The surface this nanobody covers is a patch of beta strands and neighbouring loops, where small and hydrophobic side chains lie among charged ones. It belongs to a DUF35 domain-containing protein from Actinomycetaceae, and the sequence shown may be just one domain of it.

Target: MATPVWVTGDIIAITYPGAPGGNGAHTPEVRIAVETTAGLLTLIFQGRRTIDCVRVGDRIRARIVPLRRRGVLVAYNPEYIVL

Starting nanobody: QVQLQESGGGLVQAGGSLRLSCVASGRNLSNWYMVWFRQAPGKERKFVAAINGGTANYAESVKGRFTISRDNAKNTVHLQMNSLKPEDTAVYYCHSLSFGEYSRYWGKGTQVTVSS

Predicted starting complex, target first:
């Protein structure tokens, strides 16, 4: 049984959907790379092209169900708080 | 086992420049995030800059003054710090994160002191 946990870290990169026509066959995503004590955490916000009030260098706390893909923690559309 | 060794710290007057280097050994880190953090006395560690795949990201407080770069042939990351301010005084740590592992490595830090 997977229980959500809060994970805190520093935002080290934000990736927005690419240039027009590039990977446009895929659902737009905003990806946020977070350095945490558990390693790299990738937050993926599907169906968005932007995300408000979040900057590289901000500290963020996200509520995730821990899931590793290729050694990286990944969370889709998590609840979060910018600290 | 990866070891990170910072160098280039020191004492400098406000408005001056320093160039930090971080040499990695034990593994090729060309595909990893390489990150600089800093920690002022009595404060939490703060993000400064990161580089991955030729793309650099900066904290707002250093944007335009600091430049992160990487020399993959030498497994080295640099932080060029210009227009230094007293609030940049801190121990600067080199940090690496893998895409394919959950491993994290930290250097021992190098002191930067900016006098007014």
């Amino acid at each position: 049984m997977a229980t959500p946990v809060w994970v805190t870290g520093d935002i080290i990169a934000i990736t927005y959907p690419g240039a027009p026509g590039g990977n446009g066959a895929h659902t737009p995503e905003v990806r946020i790379a977070v350095e945490t004590t558990a390693g790299l955490l990738t937050l993926i916000f599907q169906g968005r092209r932007t995300i408000d009030c979040v900057r590289v260098g901000d500290r963020i706390r996200a509520r995730i169900v821990p899931l590793r893909r290729r050694g990286v923690l990944v969370a889709y559309n998590p609840e979060y708080i910018v600290l | 086992q990866v070891q990170l060794q910072e160098s280039g710290g020191g004492l400098v007057q406000a408005g001056g420049s320093l160039r930090l280097s971080c040499v990695a050994s034990g593994r090729n880190l060309s595909n990893w995030y390489m990150v600089w953090f800093r920690q002022a006395p009595g404060k939490e560690r703060k993000f400064v800059a990161a580089i991955n795949g030729g793309t650099a990201n900066y904290a707002e407080s250093v944007k335009g003054r600091f430049t992160i770069s990487r020399d993959n042939a030498k497994n080295t990351v640099h932080l060029q710090m210009n227009s230094l301010k007293p609030e940049d005084t801190a121990v600067y740590y080199c940090h690496s994160l893998s895409f394919g592992e959950y491993s994290r490595y930290w250097g021992k830090g190098t002191q930067v002191t900016v006098s007014s």

Every structure and every change in binding here is a computer model's prediction, not a measurement. Numbering is sequential along each chain, with no antibody scheme. Substitutions are always in the binder, and each round is compared with the current lead, initially the starting design.

What happens if A50Y and R104E are made together? A50, in CDR2, just grazes target I12. R104, in CDR3, forms a salt bridge with target E35, hydrogen-bonds to the backbone of T36 and T37, and rests against T37 and G39. Predicted binding is much weaker, and the model finds no reliable placement. Glutamate may be repelled by E35, or tyrosine may crowd I12, but the pair cannot be separated.

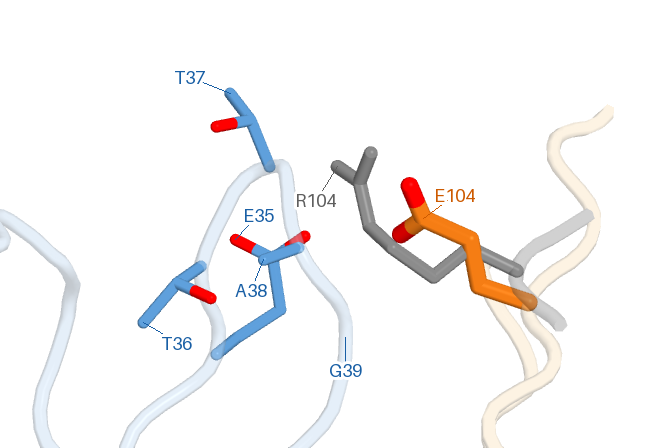
R104E near target E35, T36, T37 and G39, with the old side chain gray, the new one orange and the target's residues blue. In every panel, a dashed line is a polar contact in that particular model; the discussion ignores those that don't recur across predictions.

How about N57V, in CDR2, where asparagine lies against target A13 and V56? It underperforms badly in silico, leaving no trustworthy complex. Valine might seem to suit these nonpolar neighbours, so the contacts offer no explanation; perhaps its branching disturbs the loop.

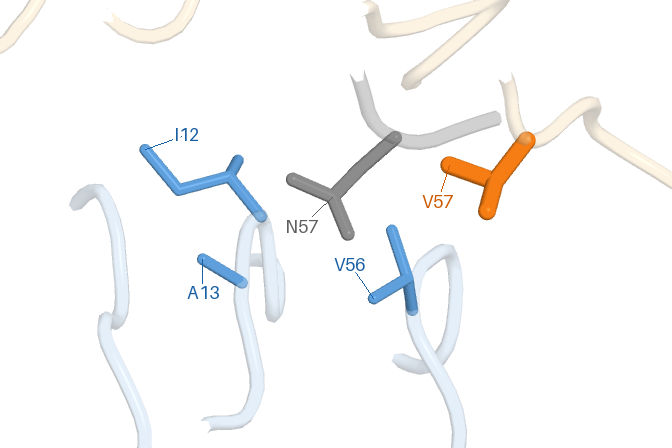
N57V beside target I12, A13 and V56.

What does R104D do to a position that pairs with target E35 and bonds to the backbone just beyond it? It is predicted to be harmful, and the binder's placement becomes uncertain. A short acid probably cannot reach those backbone groups, and it brings negative charge toward E35.

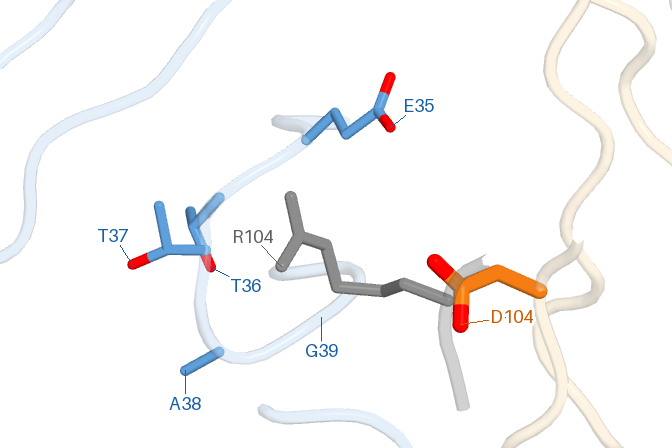
R104D with target residues E35 through G39.

And R104L, which offers the same target stretch, E35 to G39, a hydrocarbon in place of arginine? The modelled interface deteriorates sharply, with no dependable binding geometry. Leucine can form neither salt bridges nor side-chain hydrogen bonds, which this starting arrangement appears to need.

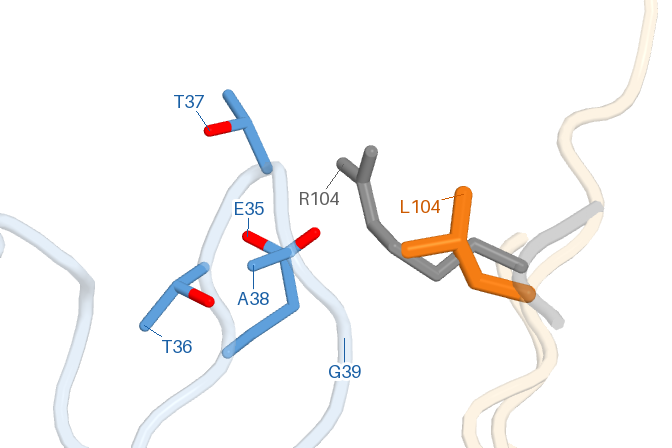
R104L near target E35, T37 and G39.

What comes of making L97F and Y102V together in CDR3? L97 touches target E35 and G39, while Y102 leans on target R68. The pair outperforms the start in silico and becomes the current lead. F97 settles onto target I12, A13, A33 and L40, and V102 meets G71. Binder F99 gains target A13 and I32, and binder F47 gains a backbone hydrogen bond with target D10. Binder F37 leaves D10, and binder H95 loses its bond to E35. An aromatic ring covering a hydrophobic patch is a plausible gain, though neither substitution can claim sole credit.

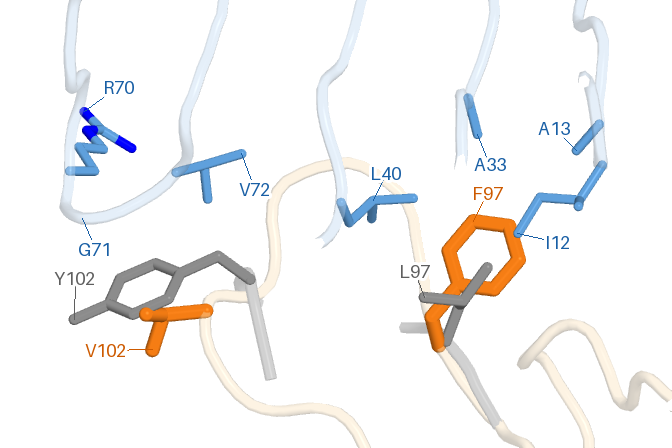
L97F and Y102V with target I12, A13, A33, L40 and G71.

Where do Y33H and V102Y take this design? Y33, in CDR1, sits against target A13, and V102 against target G71. Predicted binding is weaker. H33 keeps A13 and Y102 reaches target R70, but the salt bridge from binder E44 to target R59 disappears. That loss may matter, although it cannot be assigned to either change.

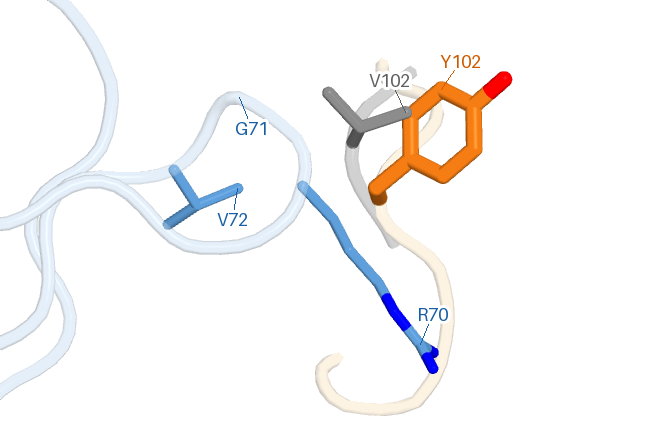
V102Y near target R70, G71 and V72.

Suppose V102Y is paired with G100D, also in CDR3? G100 only brushes target V72, and V102 still contacts G71. This combination is predicted to be severely damaging. D100 hardly reaches target R31, Y102 lies against R70 and V72, and the backbone bond between binder F47 and target D10 is lost. The loop may need glycine's flexibility, but this round does not isolate it.

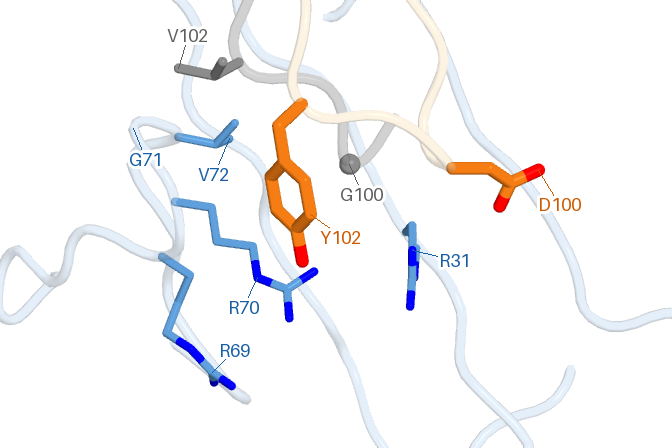
V102Y and G100D with target R31, R70, G71 and V72.

How does F99M fare, at a CDR3 position whose ring spreads over target A13, T15, R31, I32, A33 and T42? It underperforms in silico. Methionine retains only R31 and A33, suggesting that a thin, flexible chain cannot cover what a flat ring does.

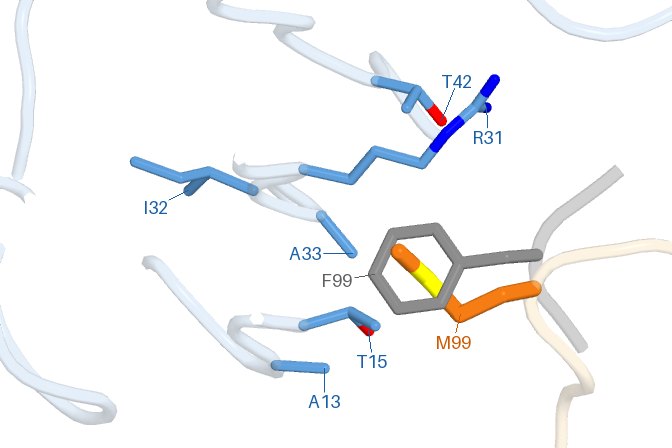
F99M among target A13, T15, R31, I32, A33 and T42.

What about F99Y, which adds a hydroxyl to that same ring, lodged among target A13, A33 and their neighbours? Predicted binding is far weaker, and the model cannot settle on a complex. The site probably lacks room, or a hydrogen-bond partner, for the added oxygen.

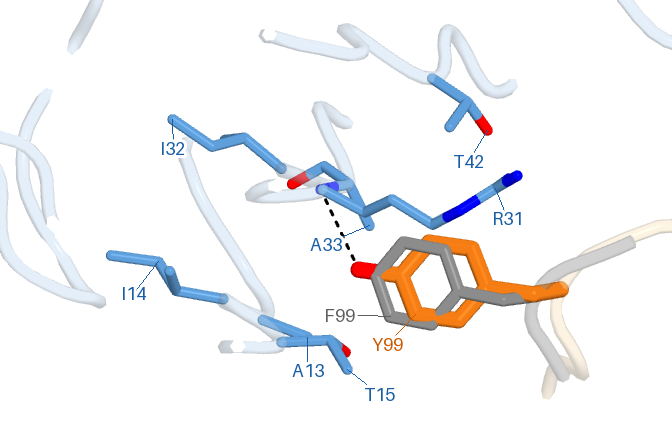
F99Y near target A13, T15, R31, A33 and T42.

What if V102Y comes with G54S? G54, in CDR2, has no consistent contact with the target, while V102 touches target G71. The modelled interface deteriorates greatly. S54 stays clear of the target, Y102 meets R70 and V72, and binder R104 picks up G39. Binder F47 again loses its backbone bond with D10. Serine could strain a turn that favors glycine, but the contacts do not identify the cause.

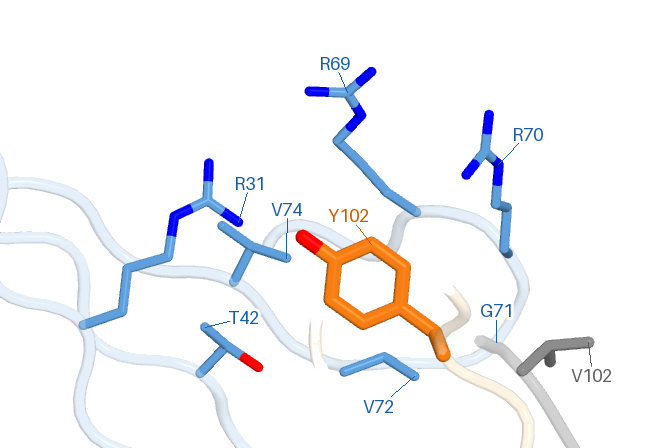
V102Y with target R31, R69, R70, G71 and V72.

What follows from N52H together with R104Q? N52, in CDR2, makes no lasting target contact; R104 now pairs with target E35 and rests on L40. The pair is predicted to be advantageous and becomes the current lead. H52 also stays off the target, while Q104 keeps L40 and gives up the salt bridge. The contacts do not explain the gain, and either change could be responsible. Arginine is apparently dispensable here, in an interface that has shifted since the earlier rounds at 104.

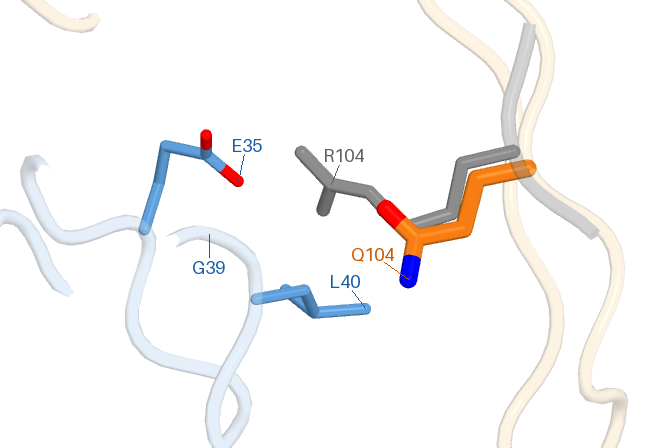
R104Q beside target E35, G39 and L40.

What would S103L do, at a CDR3 position with no regular target partner? It is predicted to be very harmful. Leucine merely skims target R70, and binder F97 loses target A13. The extra bulk may displace the loop while burying little surface of its own.

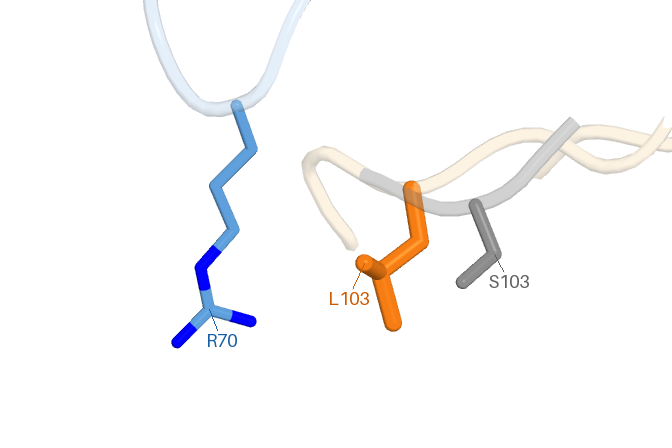
S103L near target R70.

How do Y33W and Q104E perform together, given that Y33 touches target A13 and Q104 touches target L40? Predicted binding is weaker. W33 still contacts just A13. E104 hydrogen-bonds to the backbone of L40 but sits close to the like charge of target E35, and the salt bridge that binder R45 makes with E35 in the current lead is lost. Repulsion would fit the earlier acids at 104, though tryptophan may contribute.

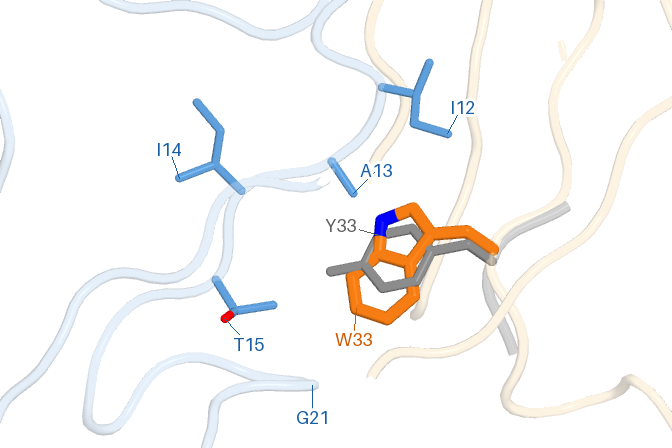
Y33W near target I12, A13, I14 and T15.

What does V102Y do alone, replacing the valine against target G71 in a design that carries H52 and Q104? The modelled interface improves, and this becomes the current lead. Y102 hydrogen-bonds to target R31 and R69, nestles against R69, R70, V72 and V74, and makes a backbone-to-backbone bond with G71. Binder E101 gains a backbone bond with R70, binder Q104 bonds to the backbone of G71, and binder K46 forms a salt bridge with target D10. Tyrosine seems to fasten CDR3 to this target loop. Its earlier returns came with other substitutions and a different background, and either could explain the contrast.

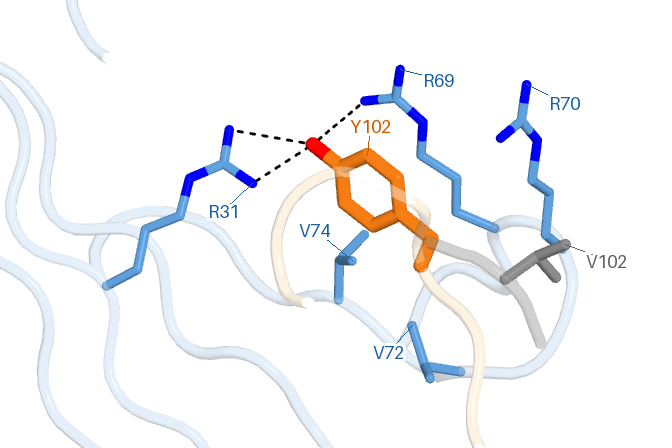
V102Y among target R31, R69, R70, V72 and V74.

What results from F99R with Y102F? F99 covers the target strands around A13, R31 and A33, and Y102 bonds to target R31 and R69. The pair underperforms drastically in silico, with no credible docking arrangement. Arginine would bring positive charge to a largely nonpolar site beside R31, and phenylalanine lacks tyrosine's hydroxyl. Either could be costly.

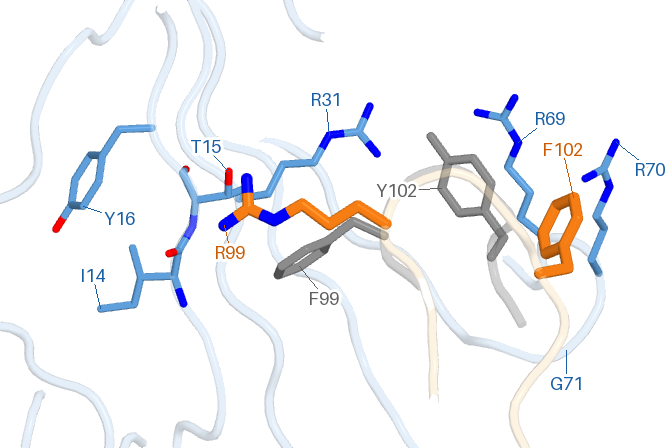
F99R and Y102F near target T15, R31, R69, R70 and G71.

How about Y102W, a larger ring where tyrosine bonds to target R31, R69 and G71? Predicted binding is much weaker. Tryptophan keeps contact with R69, R70, V72 and V74 and adds target T42 and I44, but those hydrogen bonds vanish. Extra surface apparently cannot replace well-placed polar contacts.

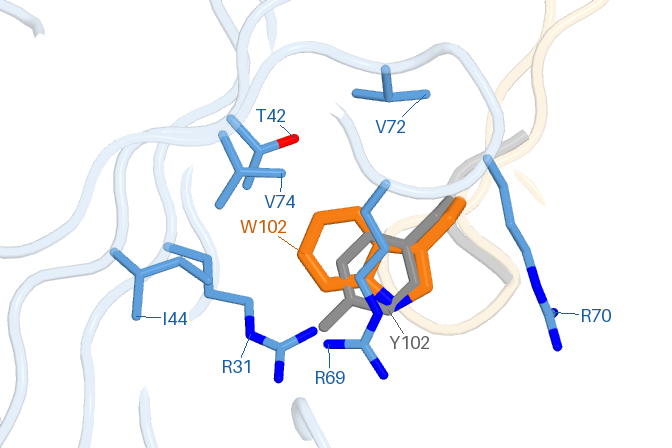
Y102W with target R31, T42, I44, R69, R70, V72 and V74.

What happens with N57D and E101D together? N57 touches target V56, and E101, in CDR3, has a backbone bond with target R70. The modelled interface deteriorates markedly. D57 keeps V56, D101 forms a salt bridge with R70, and binder F99 gains a backbone bond with R31. However, binder Y102 loses its bonds to R69 and G71, and binder K46 loses D10. The new pairing may pull the loop out of position, or charge may be unwelcome beside V56.

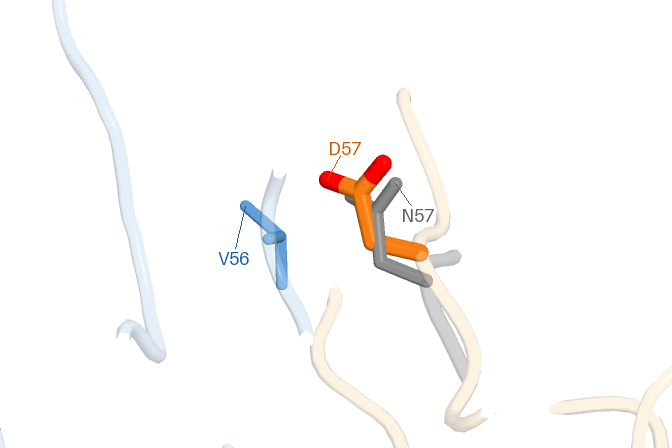
N57D beside target V56.

What does F97Y bring to the ring lying over target I12, A13, A33 and L40? It is predicted to be highly damaging. Y97 keeps those neighbours and hydrogen-bonds to target T42. Binder Y33 and F99 reach target I14, and binder V35 touches I12. Yet binder Y102 and Q104 lose their bonds to G71, and the bridge from binder K46 to D10 breaks. Accommodating the hydroxyl may shift the binder away from more valuable contacts.

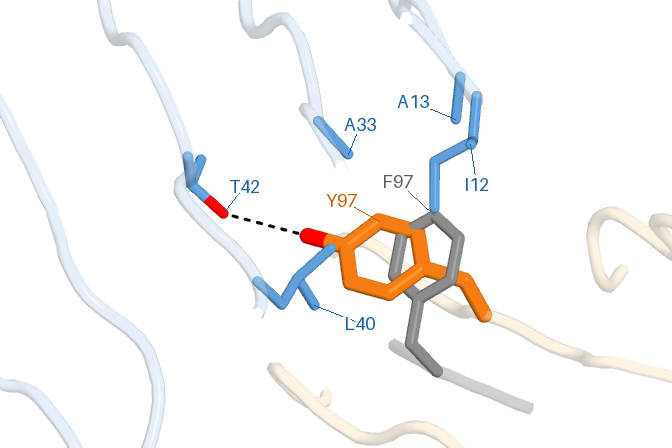
F97Y among target I12, A13, A33, L40 and T42.

And N57Y with S103A, where N57 lies against target V56 and S103 now grazes target V72? Predicted binding is far weaker. Both replacements keep essentially the same contacts, which leaves the drop unexplained.

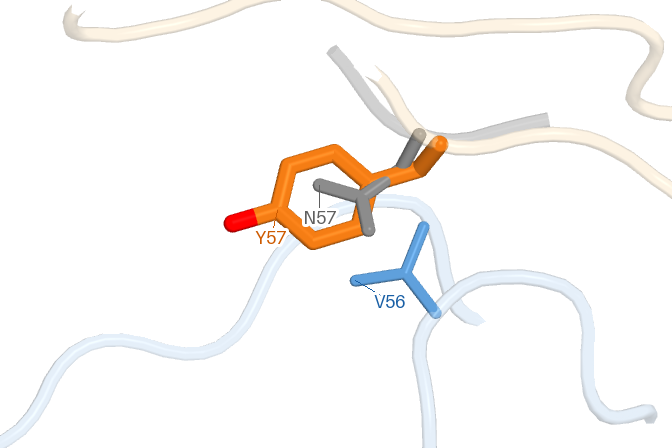
N57Y beside target V56.

The best design overall is the one from round 14, and it far outperforms the start in silico, with a confidently modelled interface. It carries N52H, L97F and R104Q, with position 102 back at its original tyrosine.

Final nanobody: QVQLQESGGGLVQAGGSLRLSCVASGRNLSNWYMVWFRQAPGKERKFVAAIHGGTANYAESVKGRFTISRDNAKNTVHLQMNSLKPEDTAVYYCHSFSFGEYSQYWGKGTQVTVSS

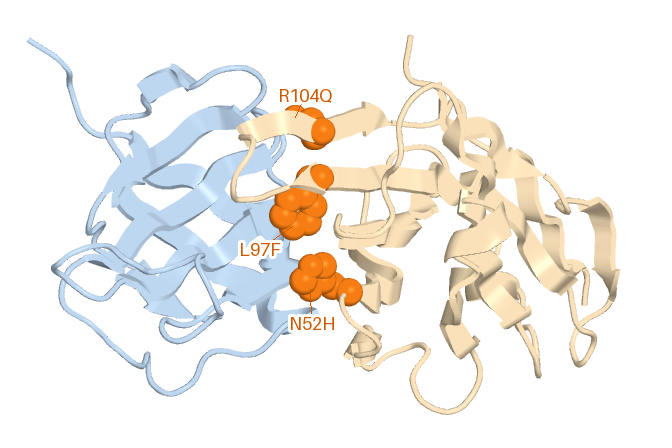
The whole final complex, with the target pale blue, the binder pale orange and the side chains that differ from the start as orange spheres.

So what does this target want from a binder? The predictions favor phenylalanine at binder positions 97 and 99, covering the strand surface around target I12, A13, A33 and L40. They favor tyrosine at 102, whose ring and hydroxyl suit target R31 and the stretch from R69 to V74. Neutral, polar glutamine fits at 104, in a design that also has H52. The framework contributes too: binder F37 and F47 cover target I12, while binder E44, R45 and K46 pair with target R59, E35 and D10, respectively.

The predictions disfavor hydroxyls at 97 or 99, methionine at 99, tryptophan at 102, leucine at 103, and acids or leucine at 104. They also favor keeping binder Y33, G54, N57 and G100, although much of that evidence comes from paired substitutions. Above all, they argue against gaining a new contact at the cost of the hydrogen bonds that hold CDR3 to the target loop around G71.